User: The target is a death-on-curing family toxin from a Piscirickettsia type II toxin-antitoxin system, possibly just one domain.

Target: MIWINKLIVLQAHDTMIMQFGGSYGIRDEGLLESALIQPQQAFHYKEPKPDLYDLAAKYAYHLVKNHAFIDGNKRTALSTCLAFLEINGINTNYKEPALFYAIKELAASTITEFEFSSFLKAKNSTN

Starting nanobody: EVQLQESGGGLVQAGGSLRLSCAASGSTLGSISSGWYRQAPGKQREVVAVIGIRGTTDYVDSVKGRFTISRDNAKNTVYLQMNSLKPEDTAVYYCNVVYFGAGLTFEWGKGTLVTVSS

The predicted pose of the binder on its target:
Amino acid sequence: MIWINKLIVLQAHDTMIMQFGGSYGIRDEGLLESALIQPQQAFHYKEPKPDLYDLAAKYAYHLVKNHAFIDGNKRTALSTCLAFLEINGINTNYKEPALFYAIKELAASTITEFEFSSFLKAKNSTN
Amino acid sequence: EVQLQESGGGLVQAGGSLRLSCAASGSTLGSISSGWYRQAPGKQREVVAVIGIRGTTDYVDSVKGRFTISRDNAKNTVYLQMNSLKPEDTAVYYCNVVYFGAGLTFEWGKGTLVTVSS
């Protein structure tokens, strides 16, 4: 299992800010680090063991909720989630508008982390 | 599509130095984020260093002070200067880029082997 390091998140964040605008930078280092440890802790302690889509969703959930960046928190959370799937051997192909709508609903708590995981699994056209 | 070509790997004695190069084609590295990763035998791939679009650099703790990532925009090339090499630095080194094409895209080089003998 390859876990997301802060440096990988910064690559994603820089890319999202360049593409979509906003201010680059971390607002709260502690909240960023707190978000990144949650999937590893869940994998270690939870039963049944979370699968790769559950862990990807946990990255997205904690990054978007912790709001650790000045701007681009939703897009950075989404990008990090996809990066996790890709580096762990899951090729991703999602429709961009649907994926962004799902992260907006996750951020607003209109869908749960579990529902977001189910969306990631069901809507990956490479499955 | 960005294509990446790594070079500069080889066999080196502990305490020695190597400079890895990653030449890019298909896009300019000055407009995309780049990084170096490594995979030791029997281990998972790990990030080593990143250089952002704005030129900011960051490193994993185990290489801080010994490794330097840099970019030459005129040559469209990212470098990893590796000094004070240790046997635990033995790995296949991969460069990557992260950019937004049809969506968020990660592109990887083929890797270059670095072997550090004691």
């Amino acid at each position: 299992m390859i876990w997301i390091n802060k440096l990988i998140v910064l690559q994603a964040h820089d890319t999202m800010i360049m593409q979509f605008g906003g201010s680059y930078g971390i607002r709260d280092e502690g909240l960023l680090e707190s978000a990144l440890i949650q999937p590893q802790q869940a994998f270690h302690y939870k039963e049944p063991k979370p699968d790769l889509y559950d862990l990807a969703a946990k990255y997205a959930y904690h990054l978007v909720k912790n709001h650790a960046f000045i701007d681009g928190n939703k897009r950075t959370a989404l990008s990090t989630c996809l990066a996790f799937l890709e580096i762990n051997g899951i090729n991703t192909n999602y429709k961009e508008p649907a994926l962004f709508y799902a992260i907006k609903e996750l951020a607003a708590s209109t869908i749960t982390e579990f529902e977001f995981s189910s969306f990631l699994k069901a809507k990956n056209s490479t499955n | 599509e960005v294509q990446l070509q790594e070079s500069g790997g080889g066999l080196v004695q502990a305490g020695g130095s190597l400079r890895l190069s990653c030449a890019a084609s298909g896009s300019t590295l000055g407009s995309i984020s780049s990084g170096w990763y490594r995979q030791a035998p029997g281990k998972q791939r790990e990030v080593v260093a990143v250089i952002g679009i704005r030129g900011t650099t960051d490193y994993v703790d185990s290489v801080k002070g010994r490794f330097t990532i840099s970019r030459d925009n005129a040559k469209n090339t990212v470098y990893l200067q590796m000094n004070s090499l240790k046997p635990e630095d033995t790995a296949v080194y991969y460069c990557n880029v992260v950019y937004f094409g049809a969506g968020l895209t990660f592109e990887w080089g083929k890797g270059t082997l670095v072997t550090v003998s004691s």

Where does the nanobody sit?

Reply: Mainly along the target helix running from Lys6 to Phe20, with CDR3 reaching toward target Ser79 and Ala83. Numbering is sequential along each chain, not by an antibody scheme. All structures and binding changes here are computed, not measured. Each step is compared with the reference, the best design so far.

User: Is D58L with V98T a gain-of-affinity pair?

Reply: No, predicted affinity falls. In CDR2, Leu58 adds target Leu10 to the Leu7 contact Asp58 had. In CDR3, Thr98 only grazes target Gln11 and Thr15, which Val98 engaged, and binder Tyr37 and Asn96 lose their hydrogen bonds to Gln11. Either edit could be responsible.

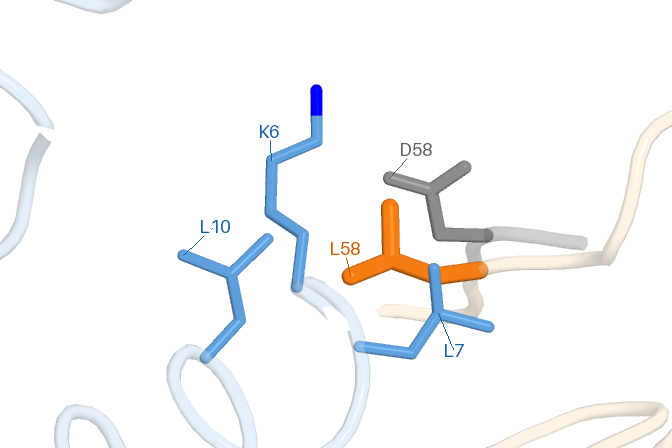
D58L near target Lys6, Leu7 and Leu10, with the old side chain gray, the new orange and target residues blue. Each close-up shows one of several predicted models, with close polar atoms joined by dashes; only those that persist from model to model count as bonds in the text.

User: Would T56S bind weaker than the reference, or stronger?

Reply: Probably neither; the predictions are roughly equal. Thr56 in CDR2 just brushes target Tyr24 and serine makes no lasting contact, so little seems at stake.

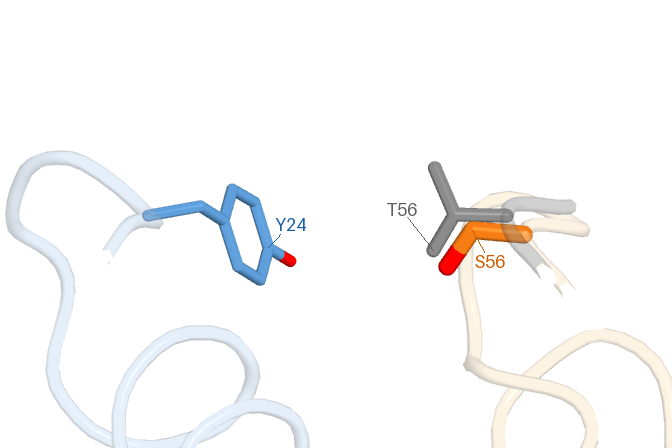
T56S beside target Tyr24.

User: If we swap in L104F, does the binder hold on differently?

Reply: Not really, as modelled. This CDR3 position keeps target Ser79 and trades Thr15 for Leu82, while binder Tyr37 and Asn96 lose their bonds to target Gln11. Gains and losses may cancel, and leucine stays.

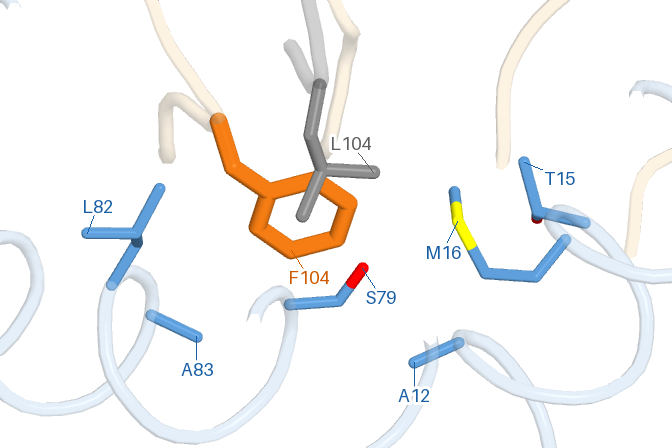
L104F among target Thr15, Ser79 and Leu82.

User: Does V50D reduce the hold?

Reply: Yes, the predicted hold is greatly reduced. Val50 in CDR2 rests against target Leu7 and Gln11, and with aspartate no reliable binding arrangement emerges. Burying a charge against leucine is probably too costly.

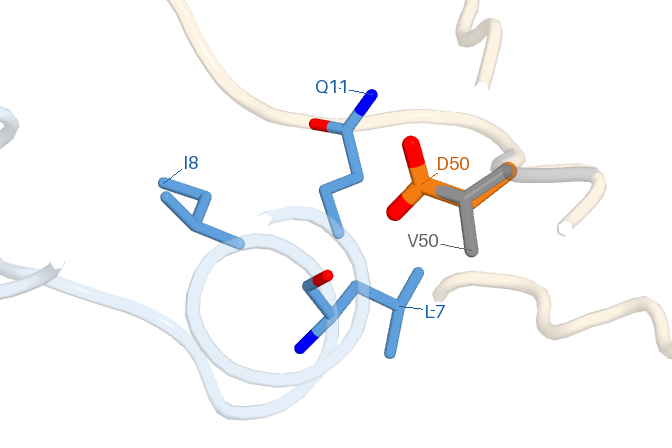
V50D laid onto the earlier pose, near target Leu7, Ile8 and Gln11.

User: Is I53T likely to make the binder stickier?

Reply: Yes, it is predicted to be stickier. Like isoleucine, this CDR2 threonine touches target Asp14 and Met18 and bonds to Asp14 through its backbone. It also adds a side-chain hydrogen bond to Asp14. A smaller, less greasy residue may suit that acidic neighbour. I53T enters the reference.

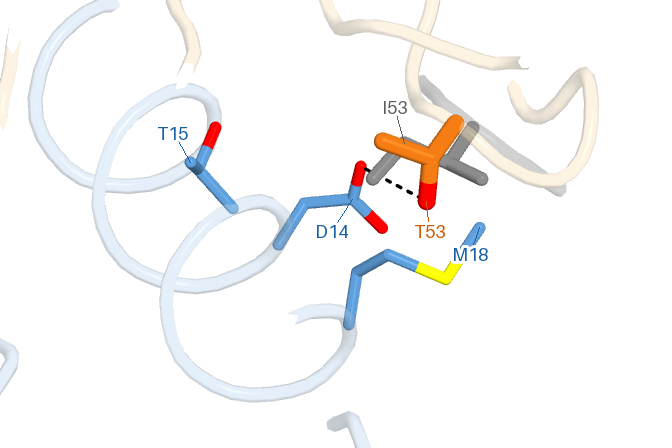
I53T beside target Asp14, Thr15 and Met18.

User: Would A102S be a step backward?

Reply: No, the prediction is more like standing still. Neither residue at this CDR3 position keeps a contact with the target, so the hydroxyl has no evident partner.

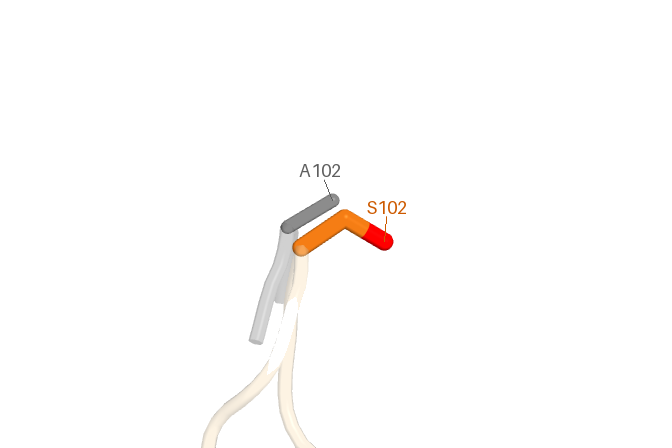
A102S, with no target residue close enough to draw.

User: Does G35D gain affinity?

Reply: No, computed affinity drops sharply. Gly35 in CDR1 lies just within reach of target Gln11, whereas aspartate skims Ile8 and the binder shifts. Binder Tyr37 and Val50 lose their grip on Gln11, and Thr53 its backbone bond to target Asp14. There may be no room for a charged side chain.

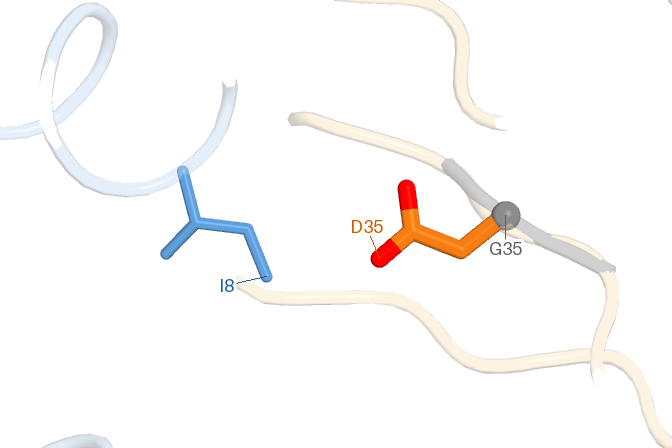
G35D near target Ile8, with the old binder laid onto the new pose.

User: Would T53A bind weaker or stronger?

Reply: About equally, by prediction. Alanine gives up the side-chain bond to target Asp14 but keeps the backbone bond and the Met18 contact. That suggests threonine's advantage over isoleucine owes more to size than to its hydroxyl. Thr53 stays.

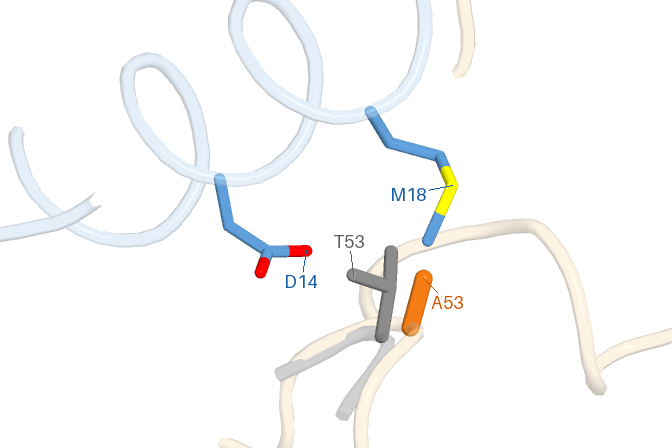
T53A beside target Asp14 and Met18.

User: Does swapping in S33Q change the hold?

Reply: Yes, the modelled binder loses hold badly. Ser33 in CDR1 nestles against target Gln11 and hydrogen-bonds to it. Glutamine yields no dependable pose, perhaps because it is too long for the space.

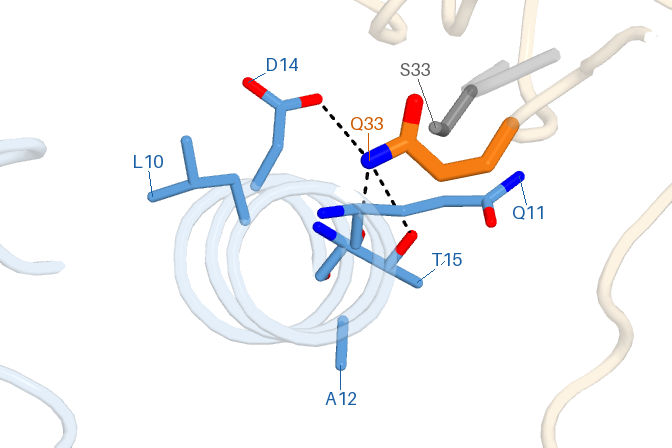
S33Q near target Gln11, Asp14 and Thr15.

User: Do S33H and T53Y together weaken the hold?

Reply: Yes, the expected hold is much weaker. His33 bonds to target Thr15 and the backbone of Gln11, and Tyr53 to target Tyr24. But position 53 no longer bonds to target Asp14, nor binder Tyr37 and Asn96 to Gln11. The two rings may disrupt more than they add, though their effects cannot be separated.

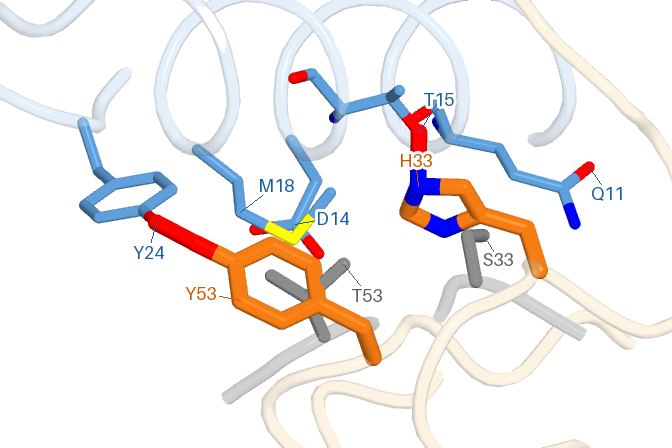
S33H and T53Y near target Gln11, Asp14, Thr15 and Tyr24.

User: Is F100Y likely to be stickier?

Reply: No, predicted binding is essentially unchanged. Either ring at this CDR3 position lies against target Met16, Gln19 and Phe20. Tyrosine adds a hydrogen bond to target Glu96, which may only replace bonds to water.

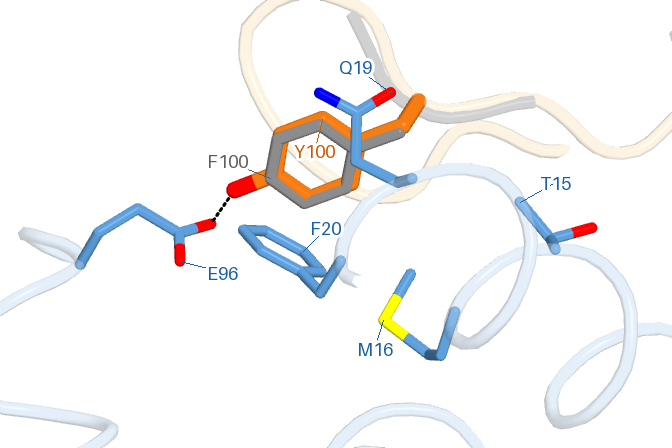
F100Y among target Met16, Gln19, Phe20 and Glu96.

User: Would S33L with T53I be a step backward?

Reply: Yes, predicted binding worsens. Leu33 touches target Ile8 and Gln11 but cannot make serine's hydrogen bond, and Ile53 leaves target Asp14 and Met18 as the binder shifts. Binder Tyr37 and Asn96 also lose their Gln11 bonds. Added bulk at either position could be the cause.

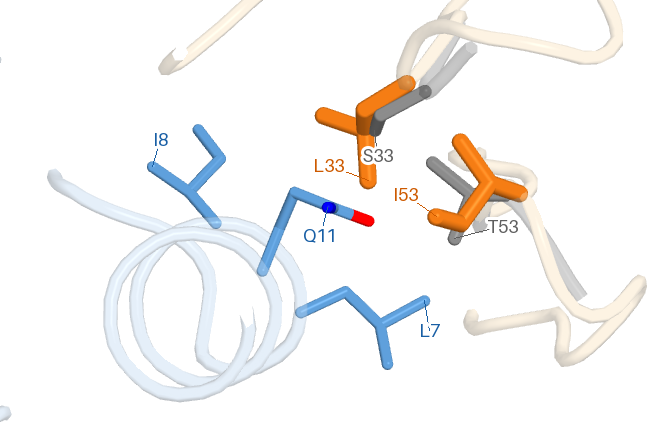
S33L and T53I near target Leu7, Ile8 and Gln11, with the old binder laid onto the new pose.

User: Is R54K a gain-of-affinity edit?

Reply: No, computed affinity is about the same. Arg54 in CDR2 forms a salt bridge with target Asp14, while lysine finds no stable partner. The bridge apparently contributes little.

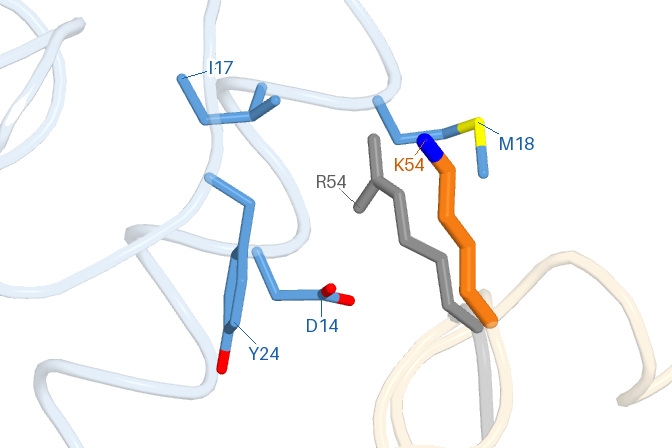
R54K near target Asp14, Met18 and Tyr24.

User: Would S31E with F106L bind weaker or stronger?

Reply: Weaker, according to the prediction. In CDR1, Glu31 loses serine's faint touch on target Met18. In CDR3, Leu106 meets target Ile87 in place of Ala83, and binder Leu104 leaves target Thr15. Either the new charge or the missing ring might explain it.

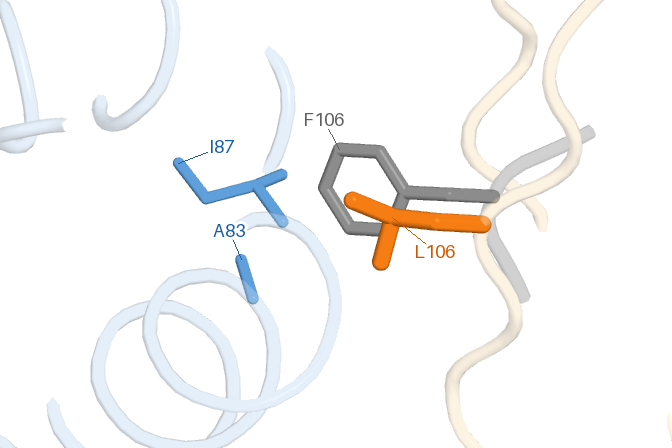
F106L beside target Ala83 and Ile87.

User: If we swap in S31N and G52L, is the hold any different?

Reply: Yes, it is predicted to hold on better. Asn31, like serine, only brushes target Met18. In CDR2, Gly52 hardly reached target Asp14, whereas Leu52 presses against both Gln11 and Asp14. Filling that space is a plausible reason, but neither edit is tested alone. Both join the reference.

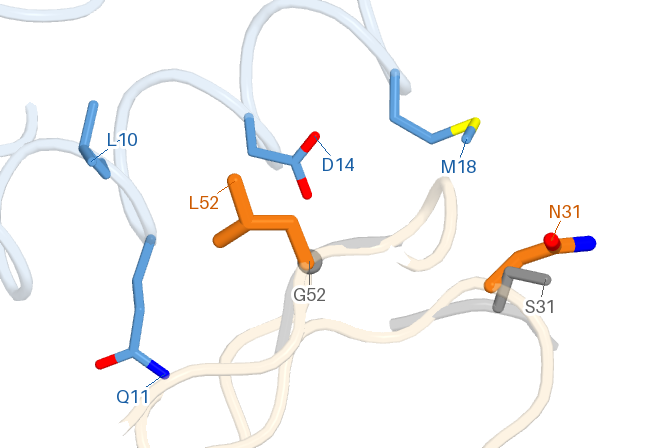
S31N and G52L near target Leu10, Gln11, Asp14 and Met18.

User: Does D58V with L104I reduce the hold?

Reply: Yes, the modelled hold is reduced. Val58 adds target Leu10 alongside Leu7, and Ile104 exchanges target Thr15 for Ala12 while keeping Met16 and Ser79. Binder Val47 loses target Ile8. These contacts do not clearly explain the decline.

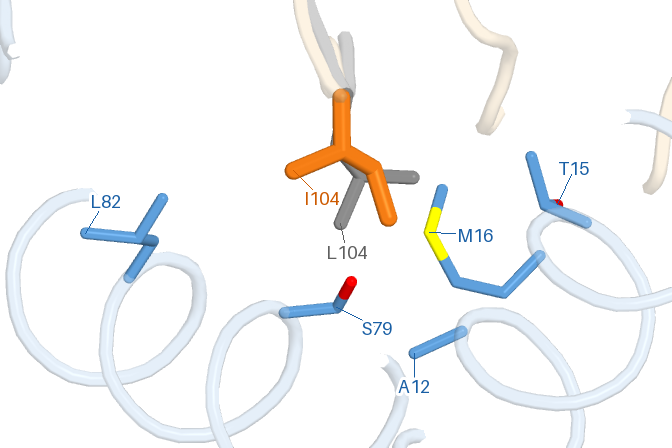
L104I among target Ala12, Thr15, Met16 and Ser79.

User: Is L104F likely to make the current reference stickier?

Reply: Yes, far stickier in the prediction. Leucine touched target Thr15, Met16 and Ser79. Phenylalanine settles among Ala12, Ser79, Leu82 and Ala83, and its backbone bonds to target Thr92. Binder Ser34 and Phe100 gain backbone bonds to target Gln11 and Gln19 respectively, though binder Arg54 loses its salt bridge.

The same edit was neutral before I53T, S31N and G52L, so those changes may position the binder to let the ring fit this largely nonpolar pocket. L104F is carried forward.

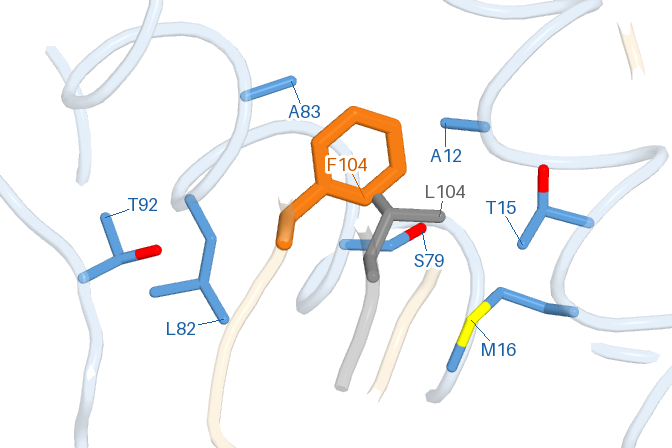
L104F among target Ala12, Ser79, Leu82, Ala83 and Thr92.

User: Would F100L be a step backward?

Reply: Yes, computed binding worsens. Binder Phe100 lies against target Met16, Phe20 and the target's own Phe100, with a backbone bond to Gln19. Leucine retains only Met16 and picks up Ser79. Since tyrosine was tolerated earlier, this patch seems to prefer an aromatic ring.

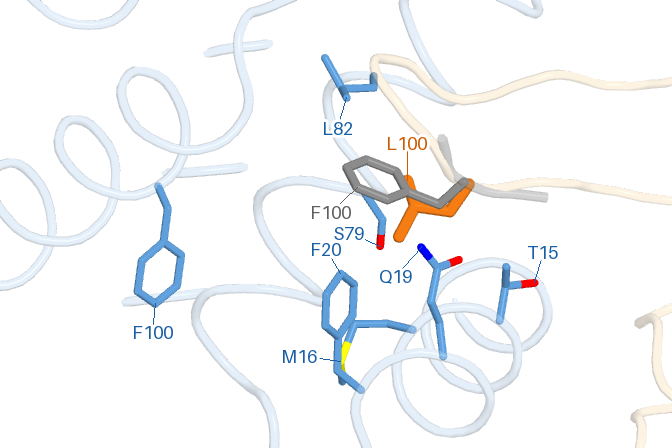
F100L near target Met16, Gln19, Phe20, Ser79 and Phe100.

User: Which design is best overall?

Reply: The one carrying S31N, G52L, I53T and L104F. Its interface is modelled with confidence, and it is predicted to bind far better than the start.

Final nanobody: EVQLQESGGGLVQAGGSLRLSCAASGSTLGNISSGWYRQAPGKQREVVAVILTRGTTDYVDSVKGRFTISRDNAKNTVYLQMNSLKPEDTAVYYCNVVYFGAGFTFEWGKGTLVTVSS

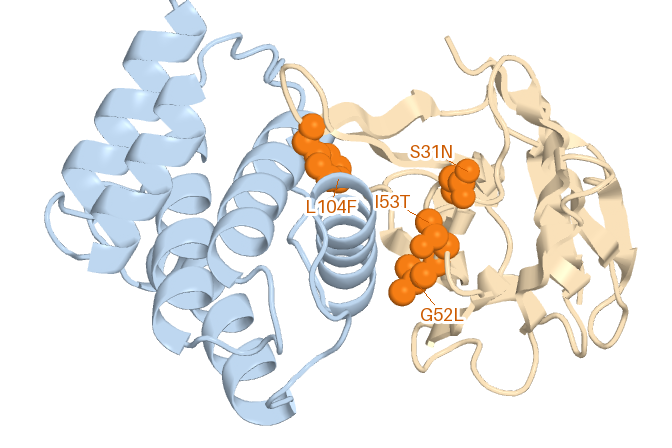
The final complex, target pale blue and binder pale orange, with side chains that differ from the start as orange spheres.

User: What does this target want from a binder?

Reply: The predictions favor a close fit around target Gln11, with small residues at binder positions 33 and 35 and hydrogen bonds from Tyr37 and Asn96. They favor nonpolar Val50 against target Leu7, and threonine or alanine at binder 53, with its backbone bonded to target Asp14. Leu52 beside it looks useful, though it is only seen together with Asn31.

In CDR3, they favor an aromatic ring at 100 against target Met16 and Phe20, and Phe104 near target Leu82 and Ala83 once the other edits are present. Binder Phe106 extends that packing to target Ile87.

They disfavor aspartate at binder 35 or 50, bulk at 33, and leucine at 100. Hydrophobic replacements for binder Asp58, which ends up in a salt bridge with target Lys6, also fare worse, though only in paired edits. Conservative changes at 54, 56 and 102 make little predicted difference.